# Substitutions in a minibinder against SixA

The target, phosphohistidine phosphatase SixA from Spirochaetales: MAASPMIVGVDKIRETKMYLYLIQHAQSKPKEEDPQRGITQNGERVTEQMADYFKRLKPRIREIWHSDKLRARQTADIMANSIGLKEKLIEKPGLAPMAEVLKIKEQLMAIEDNIMVVGHLPHLARLSSVLLSGDQEAELIRFSNSAIVCLEREGRHWQLAWMVVPNNVIMK

The starting 73-residue minibinder: MDDLTDDEIEDAYEQLNNEIVAEAAAAAIRREGLDPDEPGVVVVLARRDGSQTSIAARDPEEWLEILRRHRRR

In silico complex, binder last:
Amino acid sequence: MAASPMIVGVDKIRETKMYLYLIQHAQSKPKEEDPQRGITQNGERVTEQMADYFKRLKPRIREIWHSDKLRARQTADIMANSIGLKEKLIEKPGLAPMAEVLKIKEQLMAIEDNIMVVGHLPHLARLSSVLLSGDQEAELIRFSNSAIVCLEREGRHWQLAWMVVPNNVIMK
Amino acid sequence: MDDLTDDEIEDAYEQLNNEIVAEAAAAAIRREGLDPDEPGVVVVLARRDGSQTSIAARDPEEWLEILRRHRRR
């Protein structure tokens, strides 16, 4: 590096990490009960609890991306309301359950700001696996409804930072 | 049996993953001496050697402290 000390310090000032928050949508109704497959009352309550916990981390998030499915939008709404990002919800093509992951990967690689994505299985499992290992079939992360997975990127390298899974056992 | 719909495929993944994760979460909760029937969360932390550890937390302050401690590692 022939750069001055000031140029080297720029990366340290930004911390150089990009955080990606991946959320599987809340528990949703079967289509026999609701053709739109909206989230259940239990799913809403669990997600509100998760959103309250997440808010206390004081996350800095530019946008919340979600699929066109009602269950994903409803989950994203709960997160956005809790963390004050209601004007930053974006319905994003390419987040459906069986969508290709590589287009979303390319978009995320181009972004330095933190992003939250509300999506589906197997898409999230494939997305996280391709980011972490280059192999979308590696099954590296097991999601559950309303869980929050935090990946971090430094340069071009991704790693799992943490994951939080709600305990739903007593939800009757 | 020719084709599953996208919804059926998603639901199958969801059911399997929810079952596996619930078992792992319950084990982590019991390891902490806590009751898995009580509400809470399980925090999974990635270590530098690629291994993972799971810690049960029952309220936001416990979650925050777990994450703060992890960053100091």
């Amino acid at each position: 590096m022939a750069a001055s000390p000031m140029i080297v310090g720029v990366d340290k000032i930004r911390e150089t990490k990009m955080y990606l928050y991946l959320i599987q949508h809340a528990q949703s109704k079967p289509k026999e009960e609701d053709p739109q497959r909206g989230i259940t009352q239990n799913g809403e309550r669990v997600t509100e609890q998760m959103a309250d916990y997440f808010k206390r981390l004081k996350p800095r998030i530019r946008e919340i991306w979600h699929s066109d499915k009602l269950r994903a939008r409803q989950t994203a709404d709960i997160m956005a309301n809790s963390i004050g990002l209601k004007e930053k919800l974006i319905e994003k093509p390419g987040l459906a359950p069986m969508a290709e992951v590589l287009k979303i990967k390319e978009q995320l690689m181009a972004i330095e700001d933190n992003i939250m994505v509300v999506g589906h299985l197997p898409h999230l499992a494939r997305l996280s696996s391709v980011l972490l290992s280059g192999d979308q079939e590696a099954e590296l992360i097991r999601f559950s409804n309303s869980a929050i997975v935090c990946l971090e990127r430094e340069g071009r390298h991704w790693q799992l930072a943490w994951m939080v899974v709600p305990n739903n056992v007593i939800m009757k | 049996m020719d084709d599953l719909t996208d919804d059926e495929i998603e639901d199958a993944y969801e059911q399997l993953n929810n079952e596996i994760v619930a078992e792992a979460a319950a084990a982590a909760i019991r390891r902490e001496g806590l009751d898995p029937d009580e509400p809470g969360v399980v925090v999974v932390l990635a270590r530098r050697d690629g291994s993972q550890t799971s810690i049960a937390a029952r309220d936001p302050e416990e979650w925050l402290e777990i994450l703060r401690r992890h960053r100091r590692r």

The binder's first helix lies along the target's polar patch of His25, Arg37, Arg71 and His120 and continues past Asn145. Its first strand pairs with the target's strand at Met163 and Val165, and its second helix covers the target's Tyr53, Arg56 and Leu57. All structures and outcomes here are computed, not measured. Each round modifies the baseline, the best design so far.

## Round 1: E10D+E14D+E38D

According to the structural model, E10D+E14D+E38D greatly decreases binding. No reliable pose emerges. In the baseline, the binder's Glu10 reaches the target's His25, His120 and Arg71, and Glu14 hydrogen-bonds to the target's Asn145. Aspartate keeps the charge but may be too short.

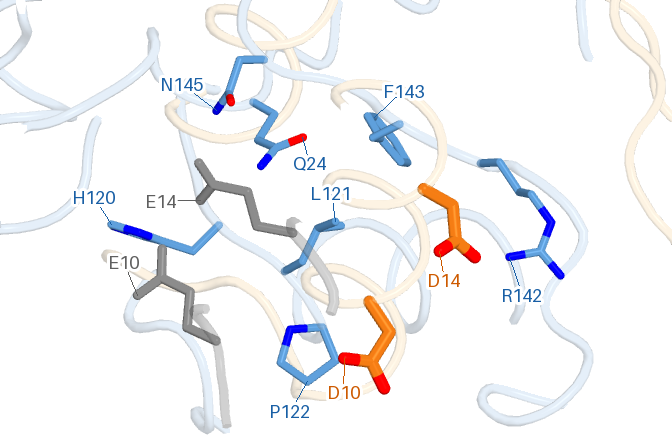
E10D and E14D on the baseline pose near the target's His120 and Asn145, with old side chains gray, new ones orange and target residues blue. Dashes in these pictures mark polar contacts in a single prediction; a bond that most other predictions lack is treated as absent in the text.

## Round 2: P39K+D59Y+P60Y

For P39K+D59Y+P60Y, predicted binding worsens. The binder's Tyr60 hydrogen-bonds to the backbone of target Tyr53 but lacks proline's contact with Arg56, while the new lysine and Tyr59 find no lasting partner. The pose shifts and the binder's Gly40 loses its backbone bond to target Asn167, possibly outweighing the gains.

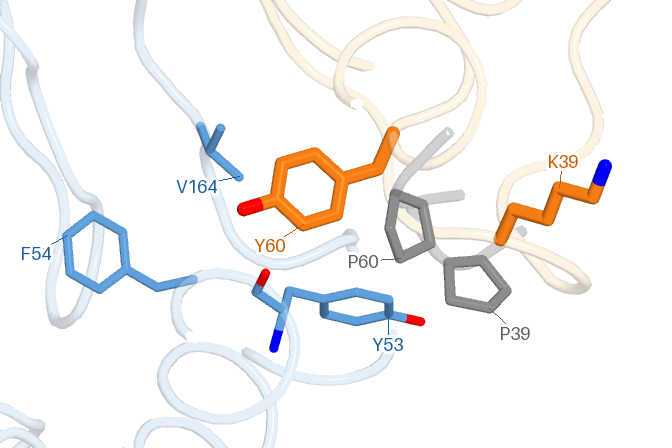
P60Y and P39K, with the old binder laid onto the new pose, near the target's Tyr53 and Phe54.

## Round 3: D7K+I20L+L64F

D7K+I20L+L64F brings a probable severe impairment. The model cannot place the binder with confidence. Its Asp7 forms salt bridges with the target's Arg37 and Arg71 in the baseline, so lysine may bring repulsion, though the two altered hydrophobic contacts could also contribute.

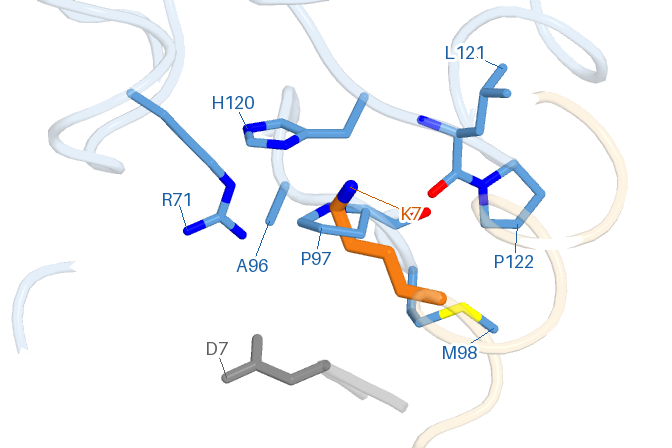
D7K on the baseline pose near the target's Arg71 and Met98.

## Round 4: N18F+E38H+V44F

With N18F+E38H+V44F, the binder is predicted to hold the target far less firmly. Its placement becomes uncertain. Phenylalanine cannot reproduce the hydrogen bonds from binder Asn18 to target Asn145, and a ring replacing Val44 may crowd the strand pairing at target Met163.

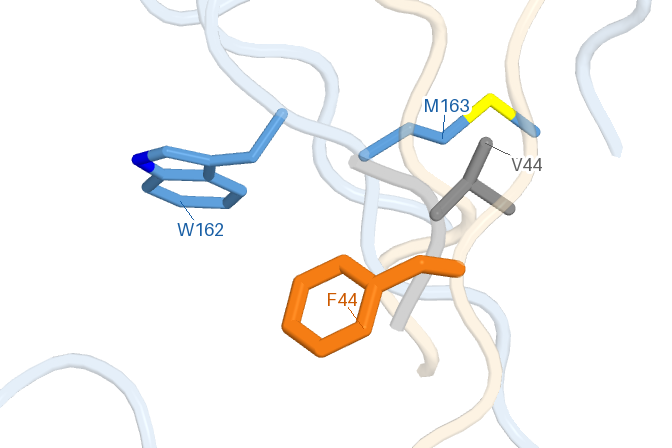
V44F on the baseline pose beside the target's Trp162 and Met163.

## Round 5: L45F+R58W+D59N

Compared with the baseline, L45F+R58W+D59N shows a predicted loss of affinity. The binder's Phe45 rests against target Trp162, which leucine only grazes, but neighboring Ala46 loses contact with target Leu160. Both loop substitutions remain peripheral, and this exchange does not clearly explain the decline.

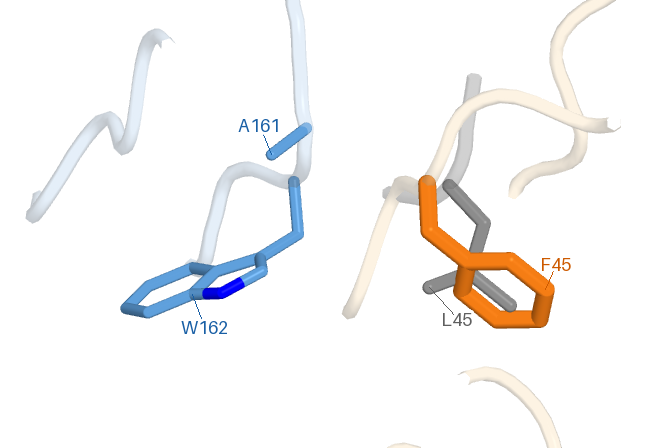
L45F beside the target's Ala161 and Trp162.

## Round 6: E14V+P39L+L45S

When E14V+P39L+L45S enters the binder, predicted affinity falls steeply. Valine cannot keep the hydrogen bond from binder Glu14 to target Asn145, a plausible cost. The binder's Leu39 gains a backbone bond to target Asn167 as Glu38 loses one, and Ser45 hardly reaches the target.

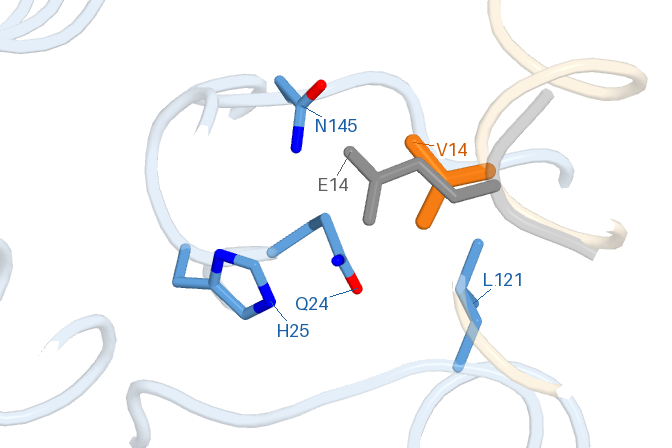
E14V among the target's Gln24, Leu121 and Asn145.

## Round 7: D7E+E10V+L64A

The model indicates that D7E+E10V+L64A sharply decreases binding. It yields no dependable pose. D7E preserves charge, but E10V removes the carboxylate facing the target's histidines, and L64A trims a side chain that covers the target's Arg56 and Leu57. Either loss could matter.

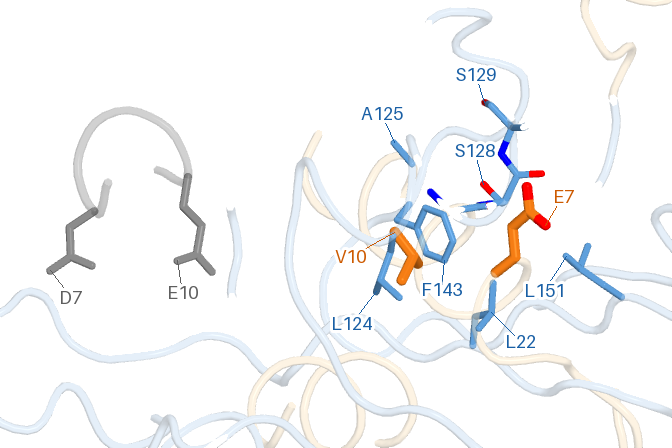
E10V and D7E on the baseline pose, with the target's Leu124 and Phe143.

## Round 8: D11Y+E14M+V43A

For D11Y+E14M+V43A, computed binding worsens greatly. The binder's Tyr11 forfeits aspartate's salt bridge to target Arg37, although Glu10 picks one up. Methionine touches target Asn145 without hydrogen bonding, and alanine withdraws from target Val164. The losses may add up.

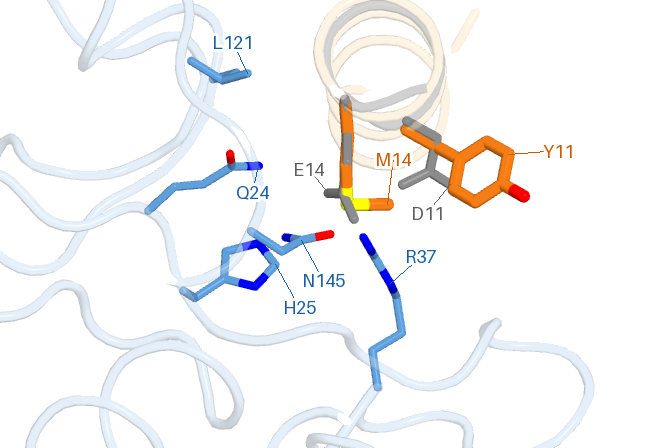
E14M and D11Y near the target's Asn145 and Arg37.

## Round 9: E10F+P36I+D37S

E10F+P36I+D37S causes a probable major impairment. The binder finds no trustworthy position. Phenylalanine offers no charge to pair with target Arg71, and the other substitutions may disturb the binder loop whose backbone bonds to target Asn167.

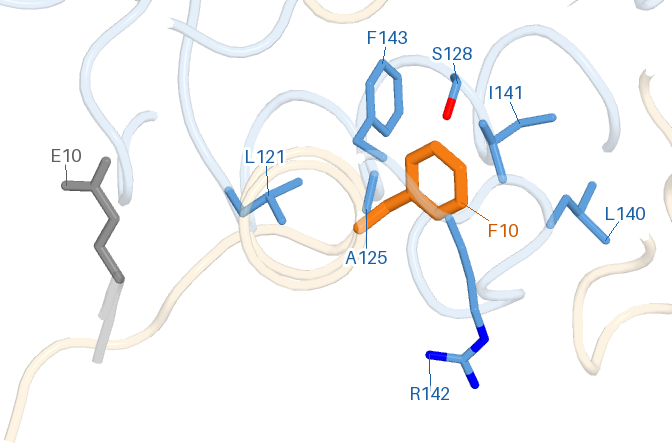
E10F on the baseline pose, with the target's Leu121 and Phe143.

## Round 10: E10L+V21L+D37L

With E10L+V21L+D37L, the modelled hold on the target is much weaker. The arrangement of the complex is unresolved. Leucine approximates the size of binder Glu10 without its polarity, while enlarging binder Val21 may crowd the target's Arg142, Ser144 and Val165.

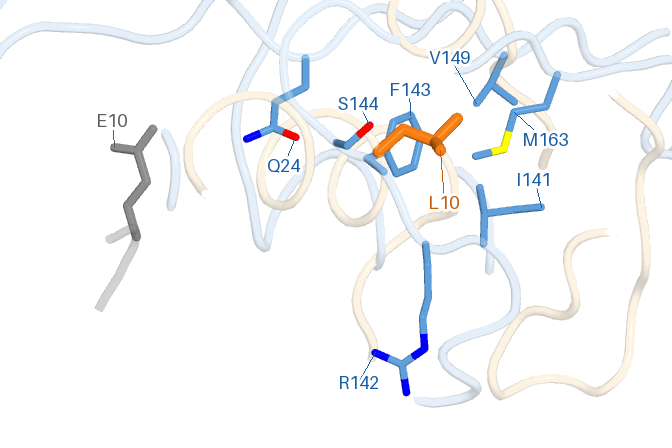
E10L on the baseline pose, with the target's Gln24 and Phe143.

## Round 11: E10D+Y13F+P60S

Relative to the baseline, E10D+Y13F+P60S shows a large predicted loss of affinity. Again no credible pose forms. Phenylalanine retains the ring that meets the target's Leu121 and Pro122, whereas serine replaces a proline lying against target Tyr53. The shortened binder residue 10, shared with round 1, is a suspect, though never tested alone.

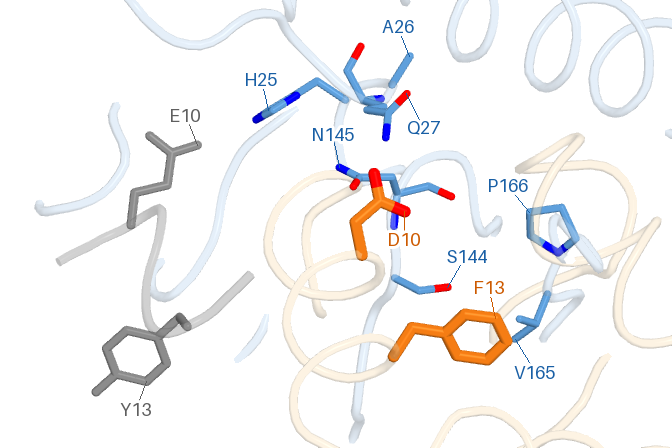
E10D and Y13F on the baseline pose, with the target's His25 and Asn145.

## Round 12: E14Q+G40D+V41A

When E14Q+G40D+V41A is introduced, predicted affinity rises. The binder's Gln14 keeps the hydrogen bond to target Asn145 and adds one to Gln24, perhaps because an amide both donates and accepts. Binder Asp40 retains the backbone bond to target Asn167 and adds a hydrogen bond to Tyr53.

The binder's Ala41 only brushes the target's Tyr53 and Val164, where valine sits snugly, and binder Asn17 loses its bond to target Arg142. The new polar contacts may outweigh these losses, but credit cannot be divided. This variant becomes the baseline.

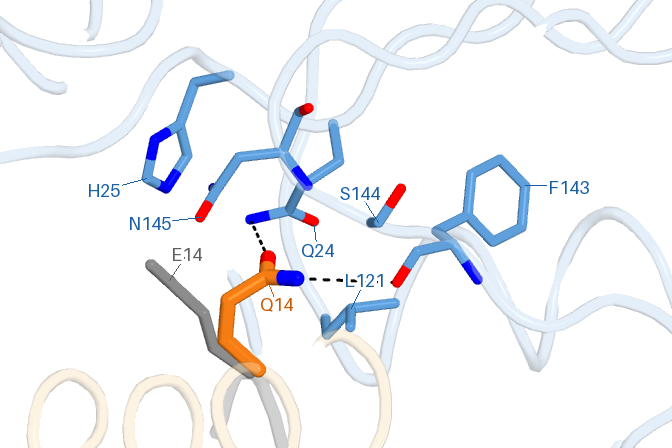
E14Q among the target's Gln24, His25 and Asn145.

## Round 13: D11T+V43E+L67F

According to the model, D11T+V43E+L67F strongly decreases binding. The pose cannot be established. Threonine removes the charge paired with target Arg37, glutamate brings a charge toward nonpolar target Val164, and phenylalanine adds bulk by the target's Leu57 and Trp162. Any of these could be responsible.

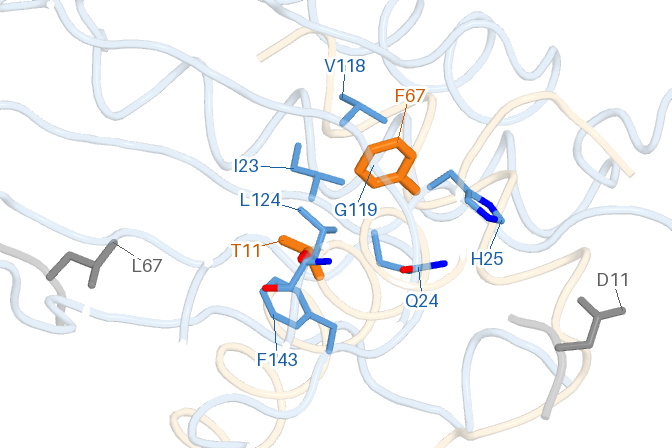
L67F and D11T on the baseline pose, with the target's His25 and Leu124.

## Round 14: P36M+A41S+D59P

For P36M+A41S+D59P, predicted binding worsens considerably. The binder's Met36 lacks proline's backbone bond to target Asn167, Ser41 remains marginal, and Pro59 makes no stable contact. The pose shifts and binder Asp40 leaves target Tyr53, suggesting that loop geometry supports the neighboring strand.

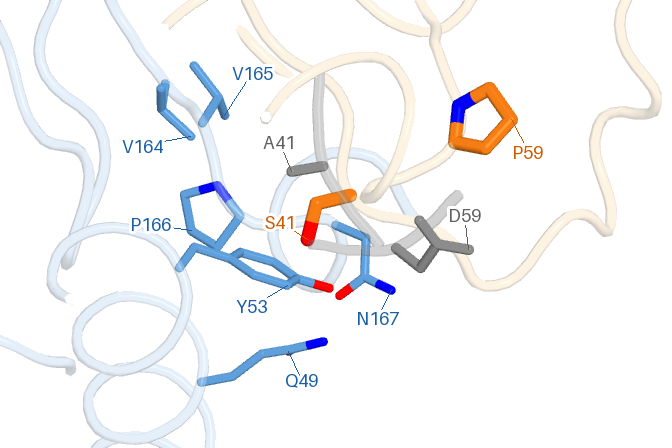
A41S and D59P near the target's Tyr53 and Asn167.

## Round 15: D37E+D40T+P60Y

D37E+D40T+P60Y produces a probable heavy impairment. The binder's Thr40 preserves the bonds to the target's Tyr53 and Asn167 but loses contact with Gln49. Binder Tyr60 covers the same residues as proline, and Glu37 has no consistent partner. These small changes do not explain so large a decline.

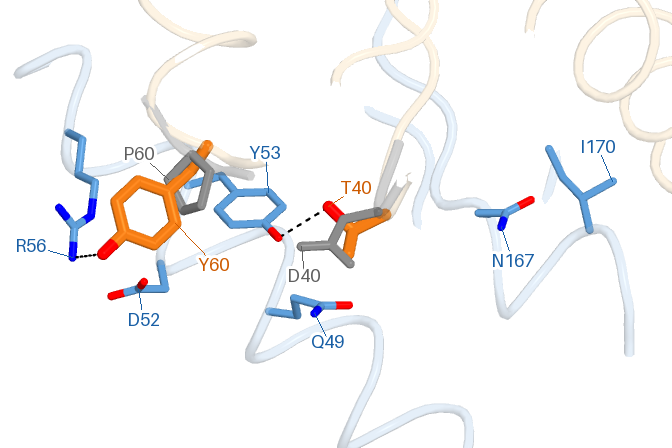
D40T and P60Y near the target's Gln49, Tyr53 and Arg56.

## Round 16: D7L+I9V+P36F

With D7L+I9V+P36F, the binder is expected to grip much less firmly. Its Leu7 touches target Arg37 but cannot form aspartate's salt bridges, Val9 recedes from target Met98, and Phe36 loses the backbone bond to target Asn167. A new salt bridge from binder Asp2 to target Arg71 apparently cannot compensate.

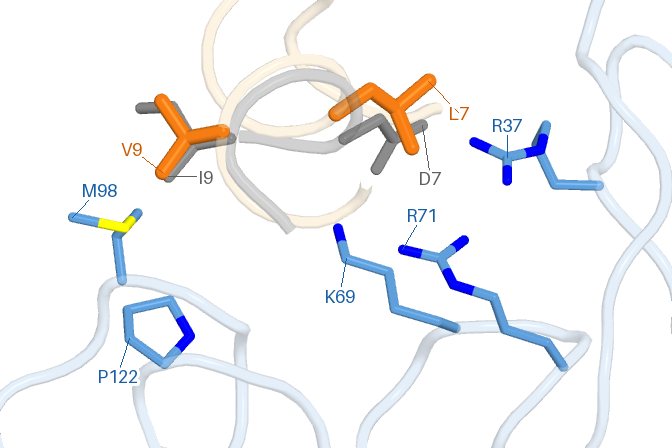
D7L and I9V near the target's Arg37, Arg71 and Met98.

## Round 17: D7E+A46P+P60E

Against the baseline, D7E+A46P+P60E shows a predicted gain in affinity. The binder's longer Glu7 keeps the salt bridge to target Arg37 and exchanges Arg71 for Lys31. Binder Glu60 still touches target Tyr53 and now pairs with Arg56. Binder Pro46, lacking an amide hydrogen, gives up a backbone bond to target Ala161 but nestles against it and Leu160.

Better charge matching is a plausible cause, though no substitution is isolated. D7E also appears in round 7, where its partners may account for the loss. All three substitutions are kept.

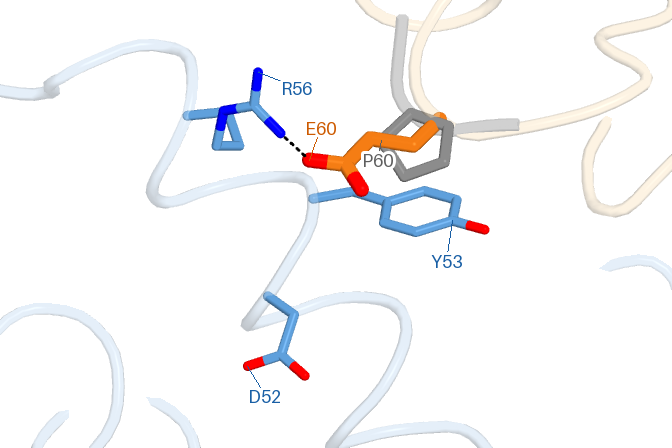
P60E beside the target's Asp52, Tyr53 and Arg56.

## What the target asks of a binder

The best design combines E14Q+G40D+V41A with D7E+A46P+P60E. It has a confidently modelled interface and is predicted to bind far better than the start.

Its sequence: MDDLTDEEIEDAYQQLNNEIVAEAAAAAIRREGLDPDEPDAVVVLPRRDGSQTSIAARDEEEWLEILRRHRRR

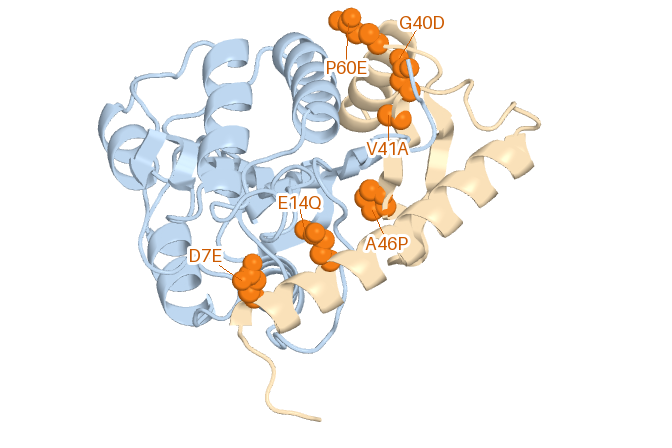
The final complex, with the target pale blue, the binder pale orange and substituted side chains as orange spheres.

Because substitutions come in groups, preferences at single positions are inferences. On the binder's first helix, the predictions favor acids at 7, 10 and 11, facing the target's Lys31, Arg37, Arg71 and histidines. Every variant replacing Glu10 loses its pose. Binder Gln14 and Asn18 supply amides for target Asn145.

In the binder's loop and strand, the predictions favor Pro36, Asp40 beside target Tyr53, and intact backbone pairing at Val42 and Val44, with proline accommodated at 46. On its second helix, they favor Glu60 opposite target Arg56, with Trp63, Leu64 and Leu67 covering the target's hydrophobic surface around Phe54, Leu57 and Trp162.

The predictions argue against removing or reversing the first helix's interfacial negative charges, shortening binder residue 10, replacing its hydrogen-bonding side chains with nonpolar ones, and adding aromatic bulk along the paired strand.